The target is dynein light chain Tctex-type 1 from Entelegynae.

Target sequence: MGKVQFPADVVSDIIKSVIREVFEQAKDVYPEIFAEKWAALIEEKVLWNLSKLNNPFNYIVCCAIMQKNGAGLHCISSCYWDDSTDGSCTIRWENFYLNCIVTVYGMSI

Starting nanobody, numbered sequentially along the chain: QVQLQESGGGLVQAGGSLRLSCAASGSGADTADFGWYRQAPGKEREFVAAILSDGRTEYRDSVKGRFTISRDNAKNTVYLQMNSLKPEDTAVYYCAAFLIEYLGYYVYWGQGTQVTVSS

Structure prediction before any mutation:
Amino acid sequence: MGKVQFPADVVSDIIKSVIREVFEQAKDVYPEIFAEKWAALIEEKVLWNLSKLNNPFNYIVCCAIMQKNGAGLHCISSCYWDDSTDGSCTIRWENFYLNCIVTVYGMSI
Amino acid sequence: QVQLQESGGGLVQAGGSLRLSCAASGSGADTADFGWYRQAPGKEREFVAAILSDGRTEYRDSVKGRFTISRDNAKNTVYLQMNSLKPEDTAVYYCAAFLIEYLGYYVYWGQGTQVTVSS
């Protein structure tokens, strides 16, 4: 009996595609008042694409957008779940003005 | 589709004031966020001011205290009050509308209005 595994490669491709699509429209300068709307849009688009996979998973999507200011950022998570089926995928993206980090967690139903 | 029409540009002496207007129409104009950008000859277009549909604002540092962005949501019109104008404020000023609809992010631009500040 085969269990469905967290599809890390497909999830990675979805995240990368959504980030590229959103930031092609957003233009160069990062006015801080837009970051919340960009993050919400990325999360909505990622969840939309994940829903089309029809896999038996619950998903959590986290998006962090940070203006580049010279400070370092470390982002780490720990999970208590089923290691045989559940997983996560993190994609980091940046341009000249900002950093964007998106993580998807998937937990088998 | 949002359509934008700017007005209020012109020639003014240093220290003077102008008020720019941007009338927005079309689907989504009532929920859009707006910004003013400017472009001087030979330079890149730069951010001036933005106002969200909920009223939050942001300004370029060089115009803080001199420029005020505001909006009339009933008329879907955005204003830029420019006081204490300086020759370096000379540029074509563009209104922009930013809209999120149906998993899309859209930016719409006006045609621009010339502001010239003489010394």

All structures and outcomes described here were computed, and none was confirmed by experiment.

## Variant 1: G104N

The binder's G104, in CDR3, only grazed target L41. Changing it to asparagine was predicted to be beneficial, and this variant became the incumbent. N104 made just a glancing contact with target K45, so the contacts did not explain the gain.

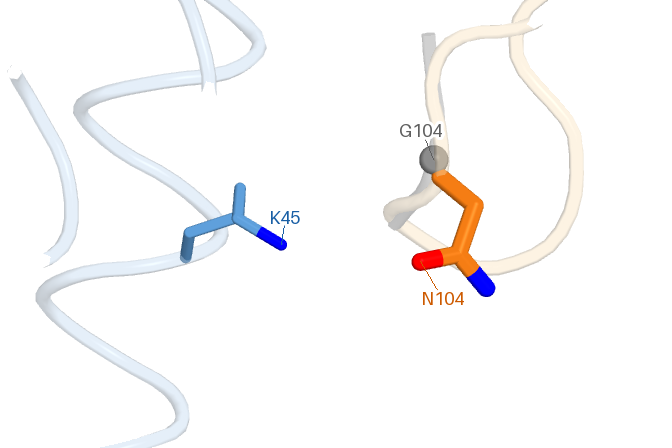
G104N beside target K45, with the old side chain in gray, the new one in orange and target residues in blue. Each close-up shows one of several predicted models, with close polar atoms joined by dashes; only those that persist from model to model count as bonds in the text.

## Variant 2: G28L+T31S+S53L+Y105W

In the binder, G28 and T31 had no stable contacts, S53 brushed target K37, and Y105 lay against target Q25 and L41. The four changes together were predicted to be neutral and were not kept. W105 rested on target Q25, F34 and W38, while the other three new residues found no lasting partner. A neutral sum could have concealed opposing effects.

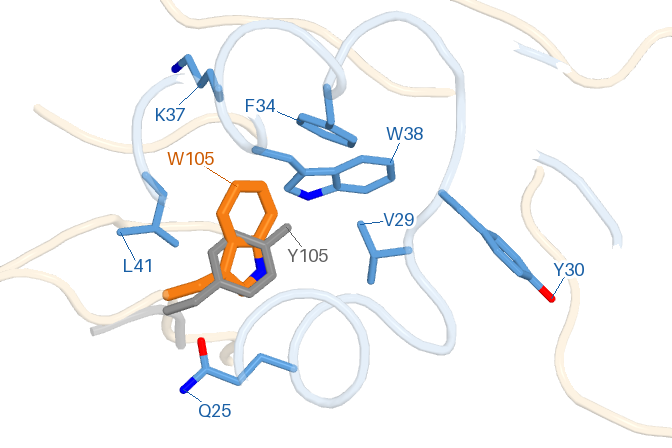
Y105W among target Q25, V29, Y30, F34, K37, W38 and L41.

## Variant 3: R56E

The binder's R56, in CDR2, formed a salt bridge with target E36. Reversing its charge was predicted to be tolerated, with no gain, and the incumbent stayed. E56 settled against target I33, which may have compensated for a salt bridge of limited value.

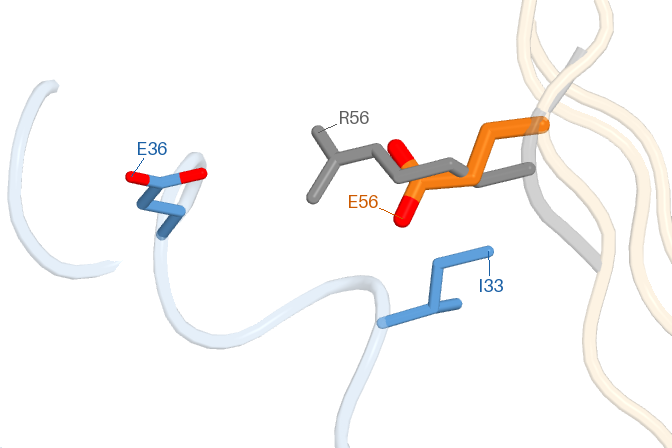
R56E with target I33 and E36.

## Variant 4: Y105W

The binder's Y105, which touched target Q25 and L41, was now changed alone. Tryptophan was predicted to strengthen binding and joined N104 in the incumbent. W105 contacted target Q25, A26, F34 and W38 and made a backbone hydrogen bond to Q25, which also gained a hydrogen bond from binder N104. The larger ring probably fitted this aromatic patch better and helped seat the loop. By inference, the other three changes in variant 2 had collectively cancelled this benefit.

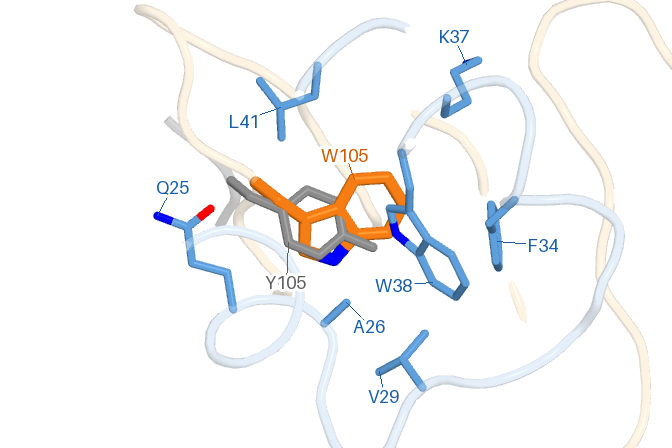
Y105W among target Q25, A26, V29, F34, K37, W38 and L41.

## Variant 5: D33R+E58T+F98A+V107L

Binder D33 lay against target F34 and K37, forming a salt bridge with the lysine. Binder E58 touched target P31 and I33 and hydrogen-bonded to the backbone of E32 and I33. In CDR3, F98 covered target V29 and F34, and V107 also met V29. Changing all four was predicted to be severely damaging, and the set was dropped. The complex could not be modelled with confidence. Arginine facing a lysine and the loss of an aromatic ring were plausible causes, but neither was isolated here.

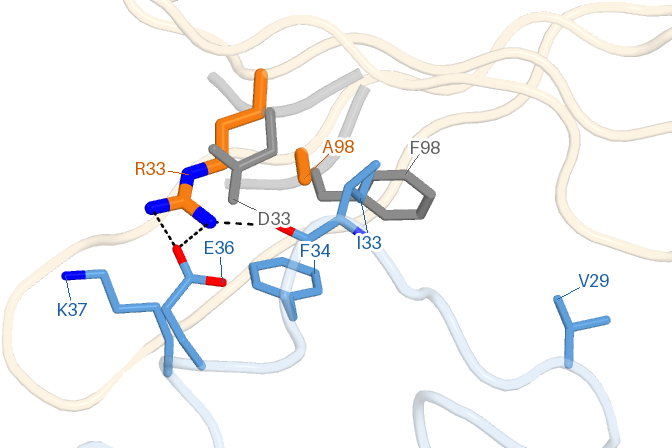
D33R and F98A with target V29, I33, F34, E36 and K37.

## Variant 6: D54S

The binder's D54, in CDR2, had no consistent contact with the target. Serine was predicted to be neutral and was not adopted. It made no such contact either, suggesting that this side chain lay outside the interface.

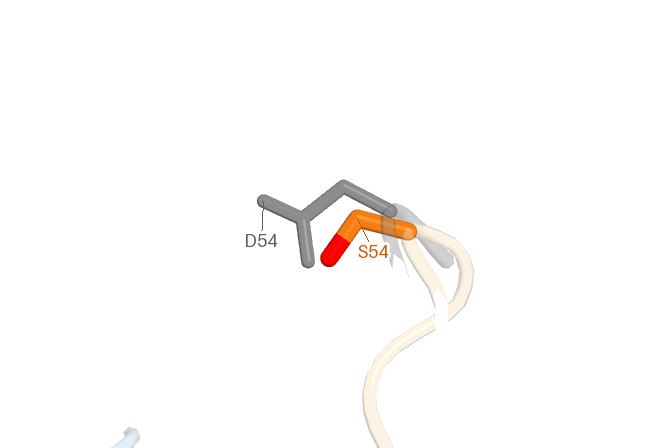
D54S, with no target residue near enough to draw.

## Variant 7: I100L

In CDR3, I100 leaned on target K37. Its isomer leucine left predicted binding about the same, so isoleucine stayed. L100 touched target K37 and L41, while binder Y102 reached target E44 and binder W105 reached L41. The hydrogen bond from N104 to target Q25 disappeared, perhaps offsetting the extra packing.

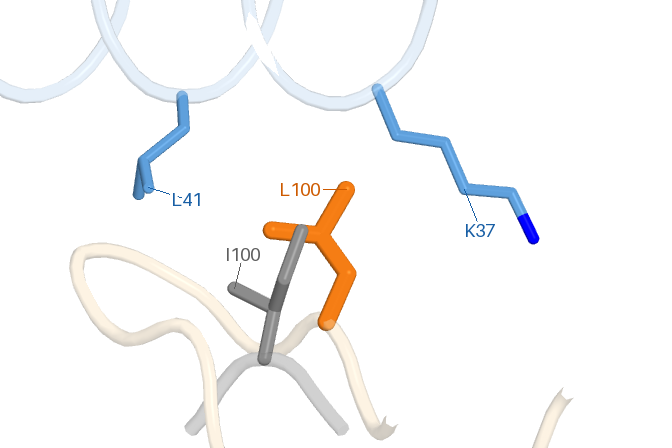
I100L with target K37 and L41.

## Variant 8: E58I

The binder's E58 sat against target P31 and I33 and hydrogen-bonded to the backbone of E32 and I33. Isoleucine was predicted to weaken binding and was rejected. Only the packing against I33 survived. A carboxylate suits the exposed backbone amides at the start of a helix, and a hydrocarbon side chain probably could not replace that interaction.

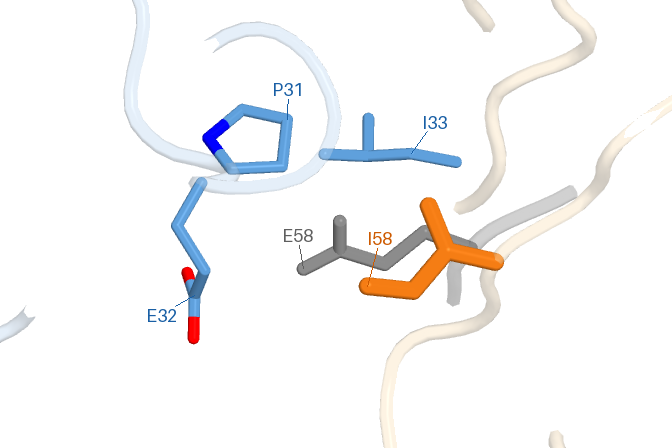
E58I with target P31, E32 and I33.

## Variant 9: D33Q

In CDR1, D33 touched target F34 and paired its charge with target K37. The change to glutamine was predicted to be deleterious, and the incumbent stood. Q33 kept F34 but lost K37. Binder A50 also lost its contact with target F34, and binder E58 came close to the like charge of target E32. The missing salt bridge was the simplest explanation, although these shifts may have contributed.

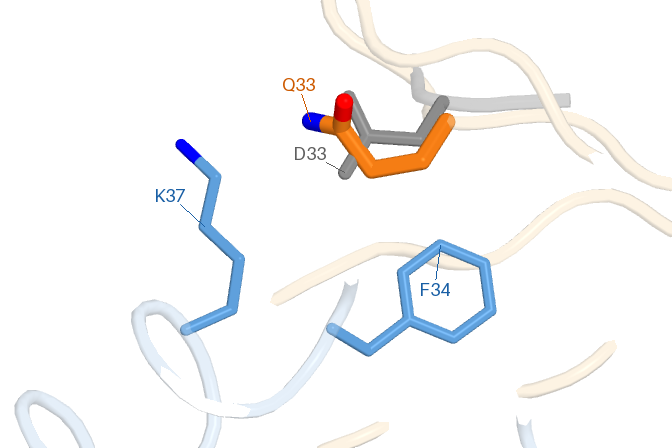
D33Q with target F34 and K37.

## Variant 10: L103V

The binder's L103, in CDR3, spanned E44, K45 and W48 on a target helix and made a backbone hydrogen bond to K45. Valine was predicted to weaken binding greatly and was discarded. It retained both interactions with K45 but lost E44 and W48. Farther away, binder E58 lost target P31 and its hydrogen bond to E32. Hydrophobic character alone seemed insufficient without leucine's reach.

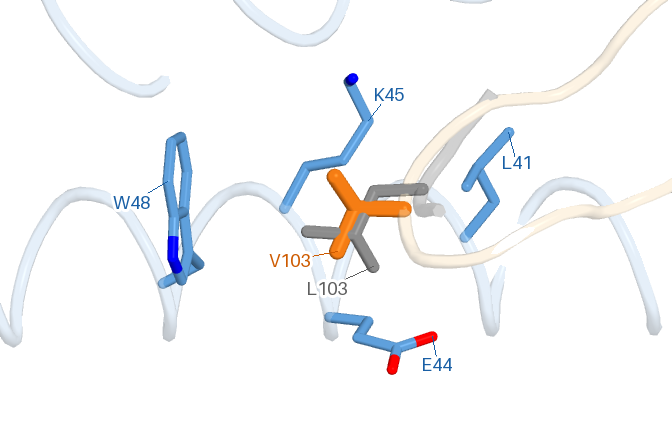
L103V with target L41, E44, K45 and W48.

## Variant 11: F98E

The ring of binder F98 lay on target V29 and F34. Glutamate here was predicted to be highly deleterious, so phenylalanine remained. E98 touched only F34, and binder N104 lost its hydrogen bond to target Q25. New contacts from binder F47 to target Y30 and from binder W105 to target L41 did not compensate. Placing a charge against a nonpolar patch was probably costly.

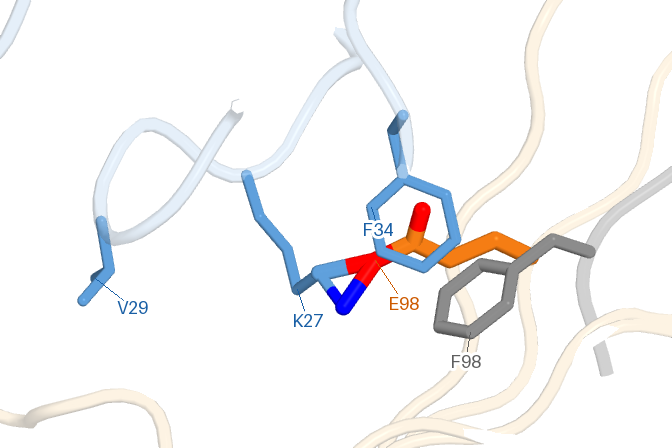
F98E with target K27, V29 and F34.

## Variant 12: D33S

Binder D33, the partner of target F34 and K37, was next changed to serine. This was predicted to be damaging and was not carried forward. S33 kept only F34, and binder N104 and W105 both lost their hydrogen bonds to target Q25. Since a shorter and a longer neutral residue each lost K37 and fared worse, aspartate's charge was likely what mattered.

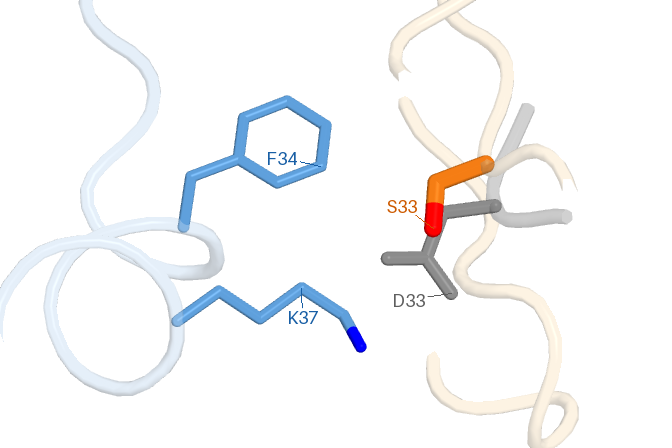
D33S with target F34 and K37.

## Variant 13: L52A+T57V+E58F+N104H

In CDR2, L52 covered target I33 and F34, T57 grazed I33, and E58 held the target stretch from P31 to I33. In CDR3, N104 hydrogen-bonded to target Q25. The combination was predicted to weaken binding and was set aside. A52 scarcely reached I33, V57 had no stable contact, and F58 lay on target E32 and I33 without the backbone hydrogen bonds. H104 only skimmed target E21, L41 and K45, and binder A50 lost target F34. Lost packing and lost hydrogen bonds could both have contributed, with no single change identifiable as the cause.

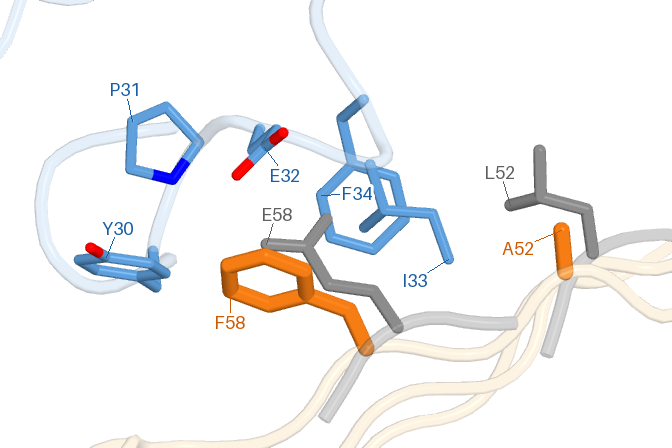
E58F and L52A with target Y30, P31, E32, I33 and F34.

## Variant 14: T57M

The binder's T57 made only slight contact with target I33. Methionine was predicted to be neutral, leaving the incumbent in place. Despite its length it touched I33 just as lightly, as might be expected at the rim of an interface.

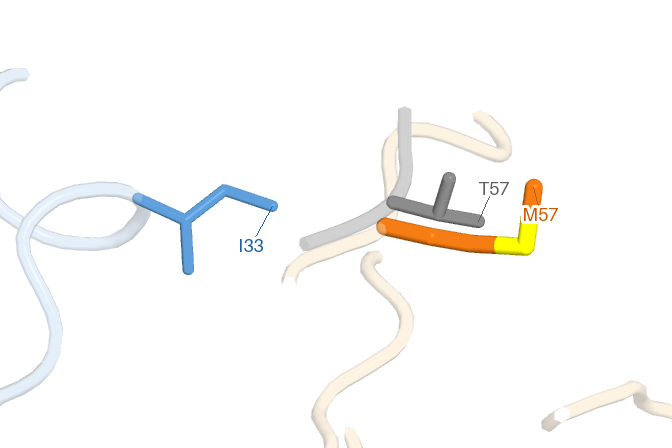
T57M beside target I33.

## Variant 15: T31E+R56E+T57A+E58D

Binder T31 had no regular partner, R56 paired with target E36, T57 brushed target I33, and E58 engaged target P31, E32 and I33. The set was predicted to be tolerated but brought no advantage and was not kept. E31 remained free, E56 and D58 rested on I33, and A57 grazed it. D58 lacked the backbone hydrogen bonds and the P31 contact, probably because it was too short, and the other changes may have masked any cost.

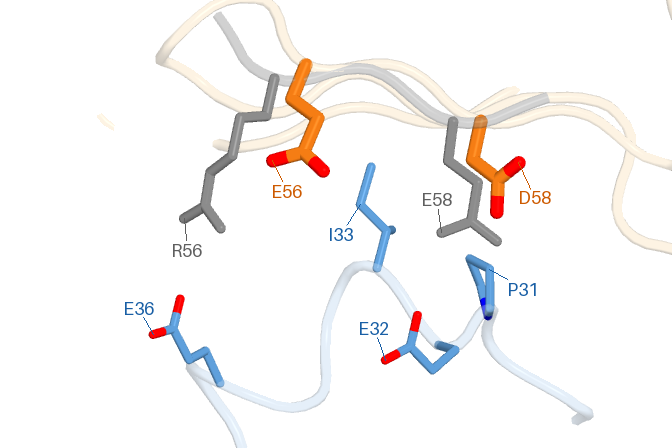
E58D and R56E with target P31, E32, I33 and E36.

## Variant 16: T31E+R56E+T57A+V107T

The same changes at binder T31, R56 and T57 now came with E58 intact and a change at V107, which had rested on target V29. This combination was predicted to be strongly advantageous and became the incumbent. E31 again had no stable contact, E56 lay on target I33, and A57 brushed it. T107 lightly touched target Q25 and V29, while binder N104 gained packing against Q25. The contrast with variant 15 could have come from keeping E58, adding T107, or both, and the modest contact differences did not explain so large a gain.

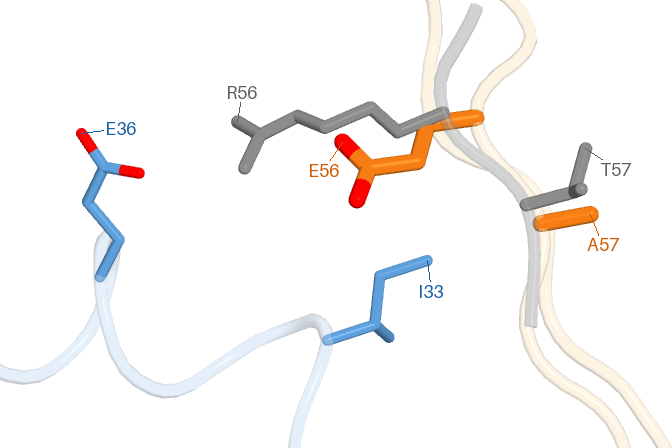
R56E and T57A with target I33 and E36.

## Variant 17: D30S+A32L+D54S+L99V

Binder D30 and A32 in CDR1, D54 in CDR2 and L99 in CDR3 all lacked persistent target contacts. Changing them together was predicted to be neutral, and none was retained. The replacements also stayed off the target. Binder L103 lost its contact with target E44, apparently at little net cost.

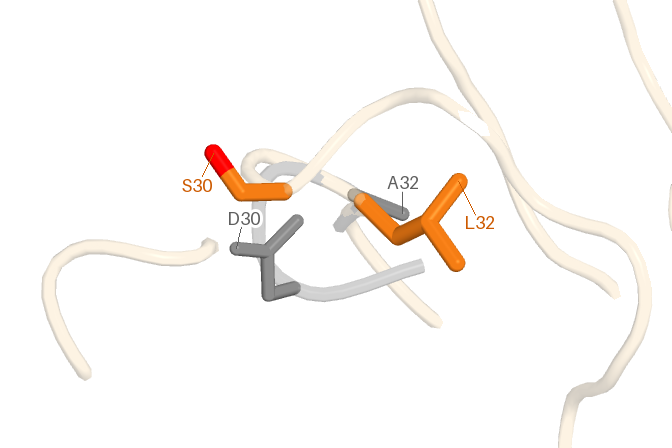
D30S and A32L, with no target residue close enough to show.

## Variant 18: S53R

In the incumbent, S53 of CDR2 had no lasting target contact. Predicted binding was essentially unchanged with arginine, so serine stayed. R53 found no partner, which probably explained the indifference. Elsewhere, binder F47 gained a backbone hydrogen bond to target Y30 and binder E58 gained packing against target E32, without evident benefit.

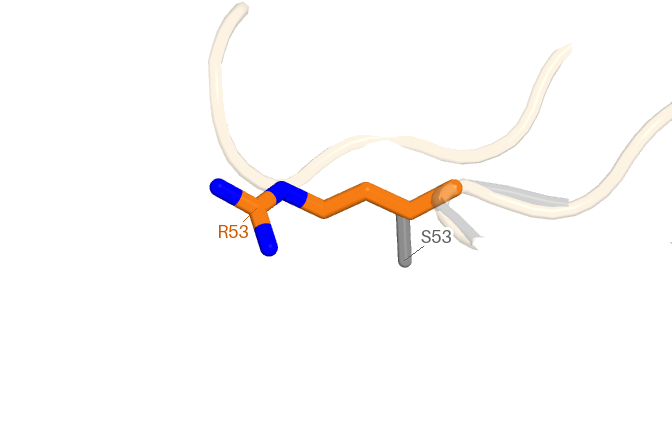
S53R, with no target residue within drawing distance.

## Variant 19: F34M

The binder's own F34, in CDR1, made no stable contact with the target. Methionine was predicted to be tolerated, without displacing the incumbent. M34 likewise did not engage the target, consistent with a position that had little direct part in recognition.

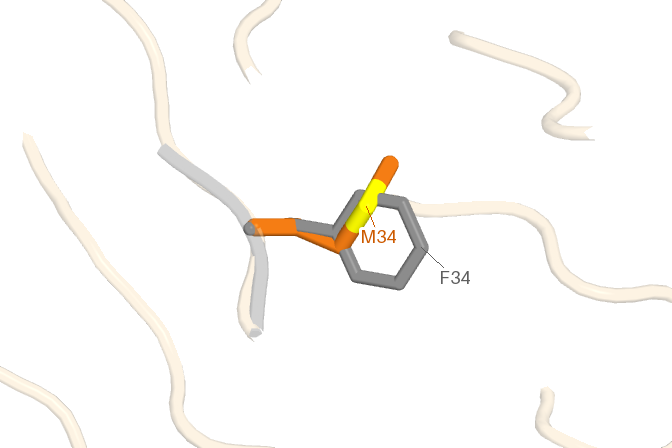
The binder change F34M, with no target residue near enough to appear.

## The best design and what the predictions favored

The best design was variant 16, carrying T31E+R56E+T57A+G104N+Y105W+V107T. It was predicted to bind far better than the starting nanobody, and its interface was modelled with confidence.

Final sequence: QVQLQESGGGLVQAGGSLRLSCAASGSGADEADFGWYRQAPGKEREFVAAILSDGEAEYRDSVKGRFTISRDNAKNTVYLQMNSLKPEDTAVYYCAAFLIEYLNWYTYWGQGTQVTVSS

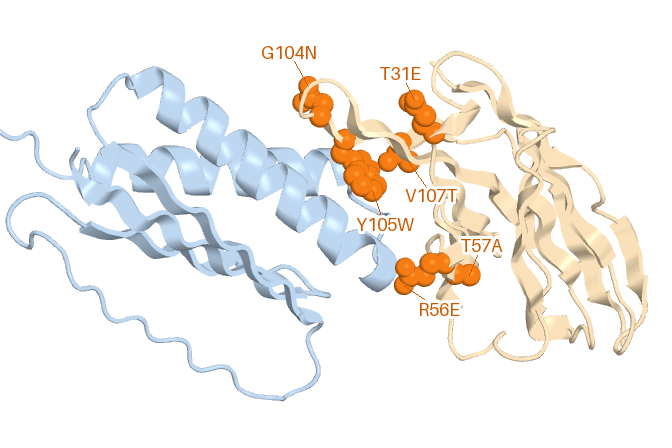
The whole final complex, with the target in pale blue, the binder in pale orange and side chains that differ from the start as orange spheres.

The predictions favored substantial nonpolar side chains in CDR3: phenylalanine at 98 over target V29 and F34, leucine at 103 reaching across target K45 to W48, and tryptophan at 105 against target Q25, A26, F34 and W38. Asparagine was preferred to glycine at 104 and, with W105 present, hydrogen-bonded to target Q25. Binder F47, A50, L52 and I100 completed the final packing against target P31, I33, F34 and L41, although their individual contributions were not established.

Two acidic binder residues were also favored: aspartate at 33 for the salt bridge with target K37, and glutamate at 58 for the backbone of target E32 and I33. Binder E31, E56, A57 and T107 were supported only as a group.

The changes to avoid, according to the predictions, were shortening L103, putting an acid in place of F98, removing the charge of D33 and making E58 hydrophobic. Variants confined to binder positions with little or no target contact, such as 34, 53, 54 and 57, left predicted binding about where it was.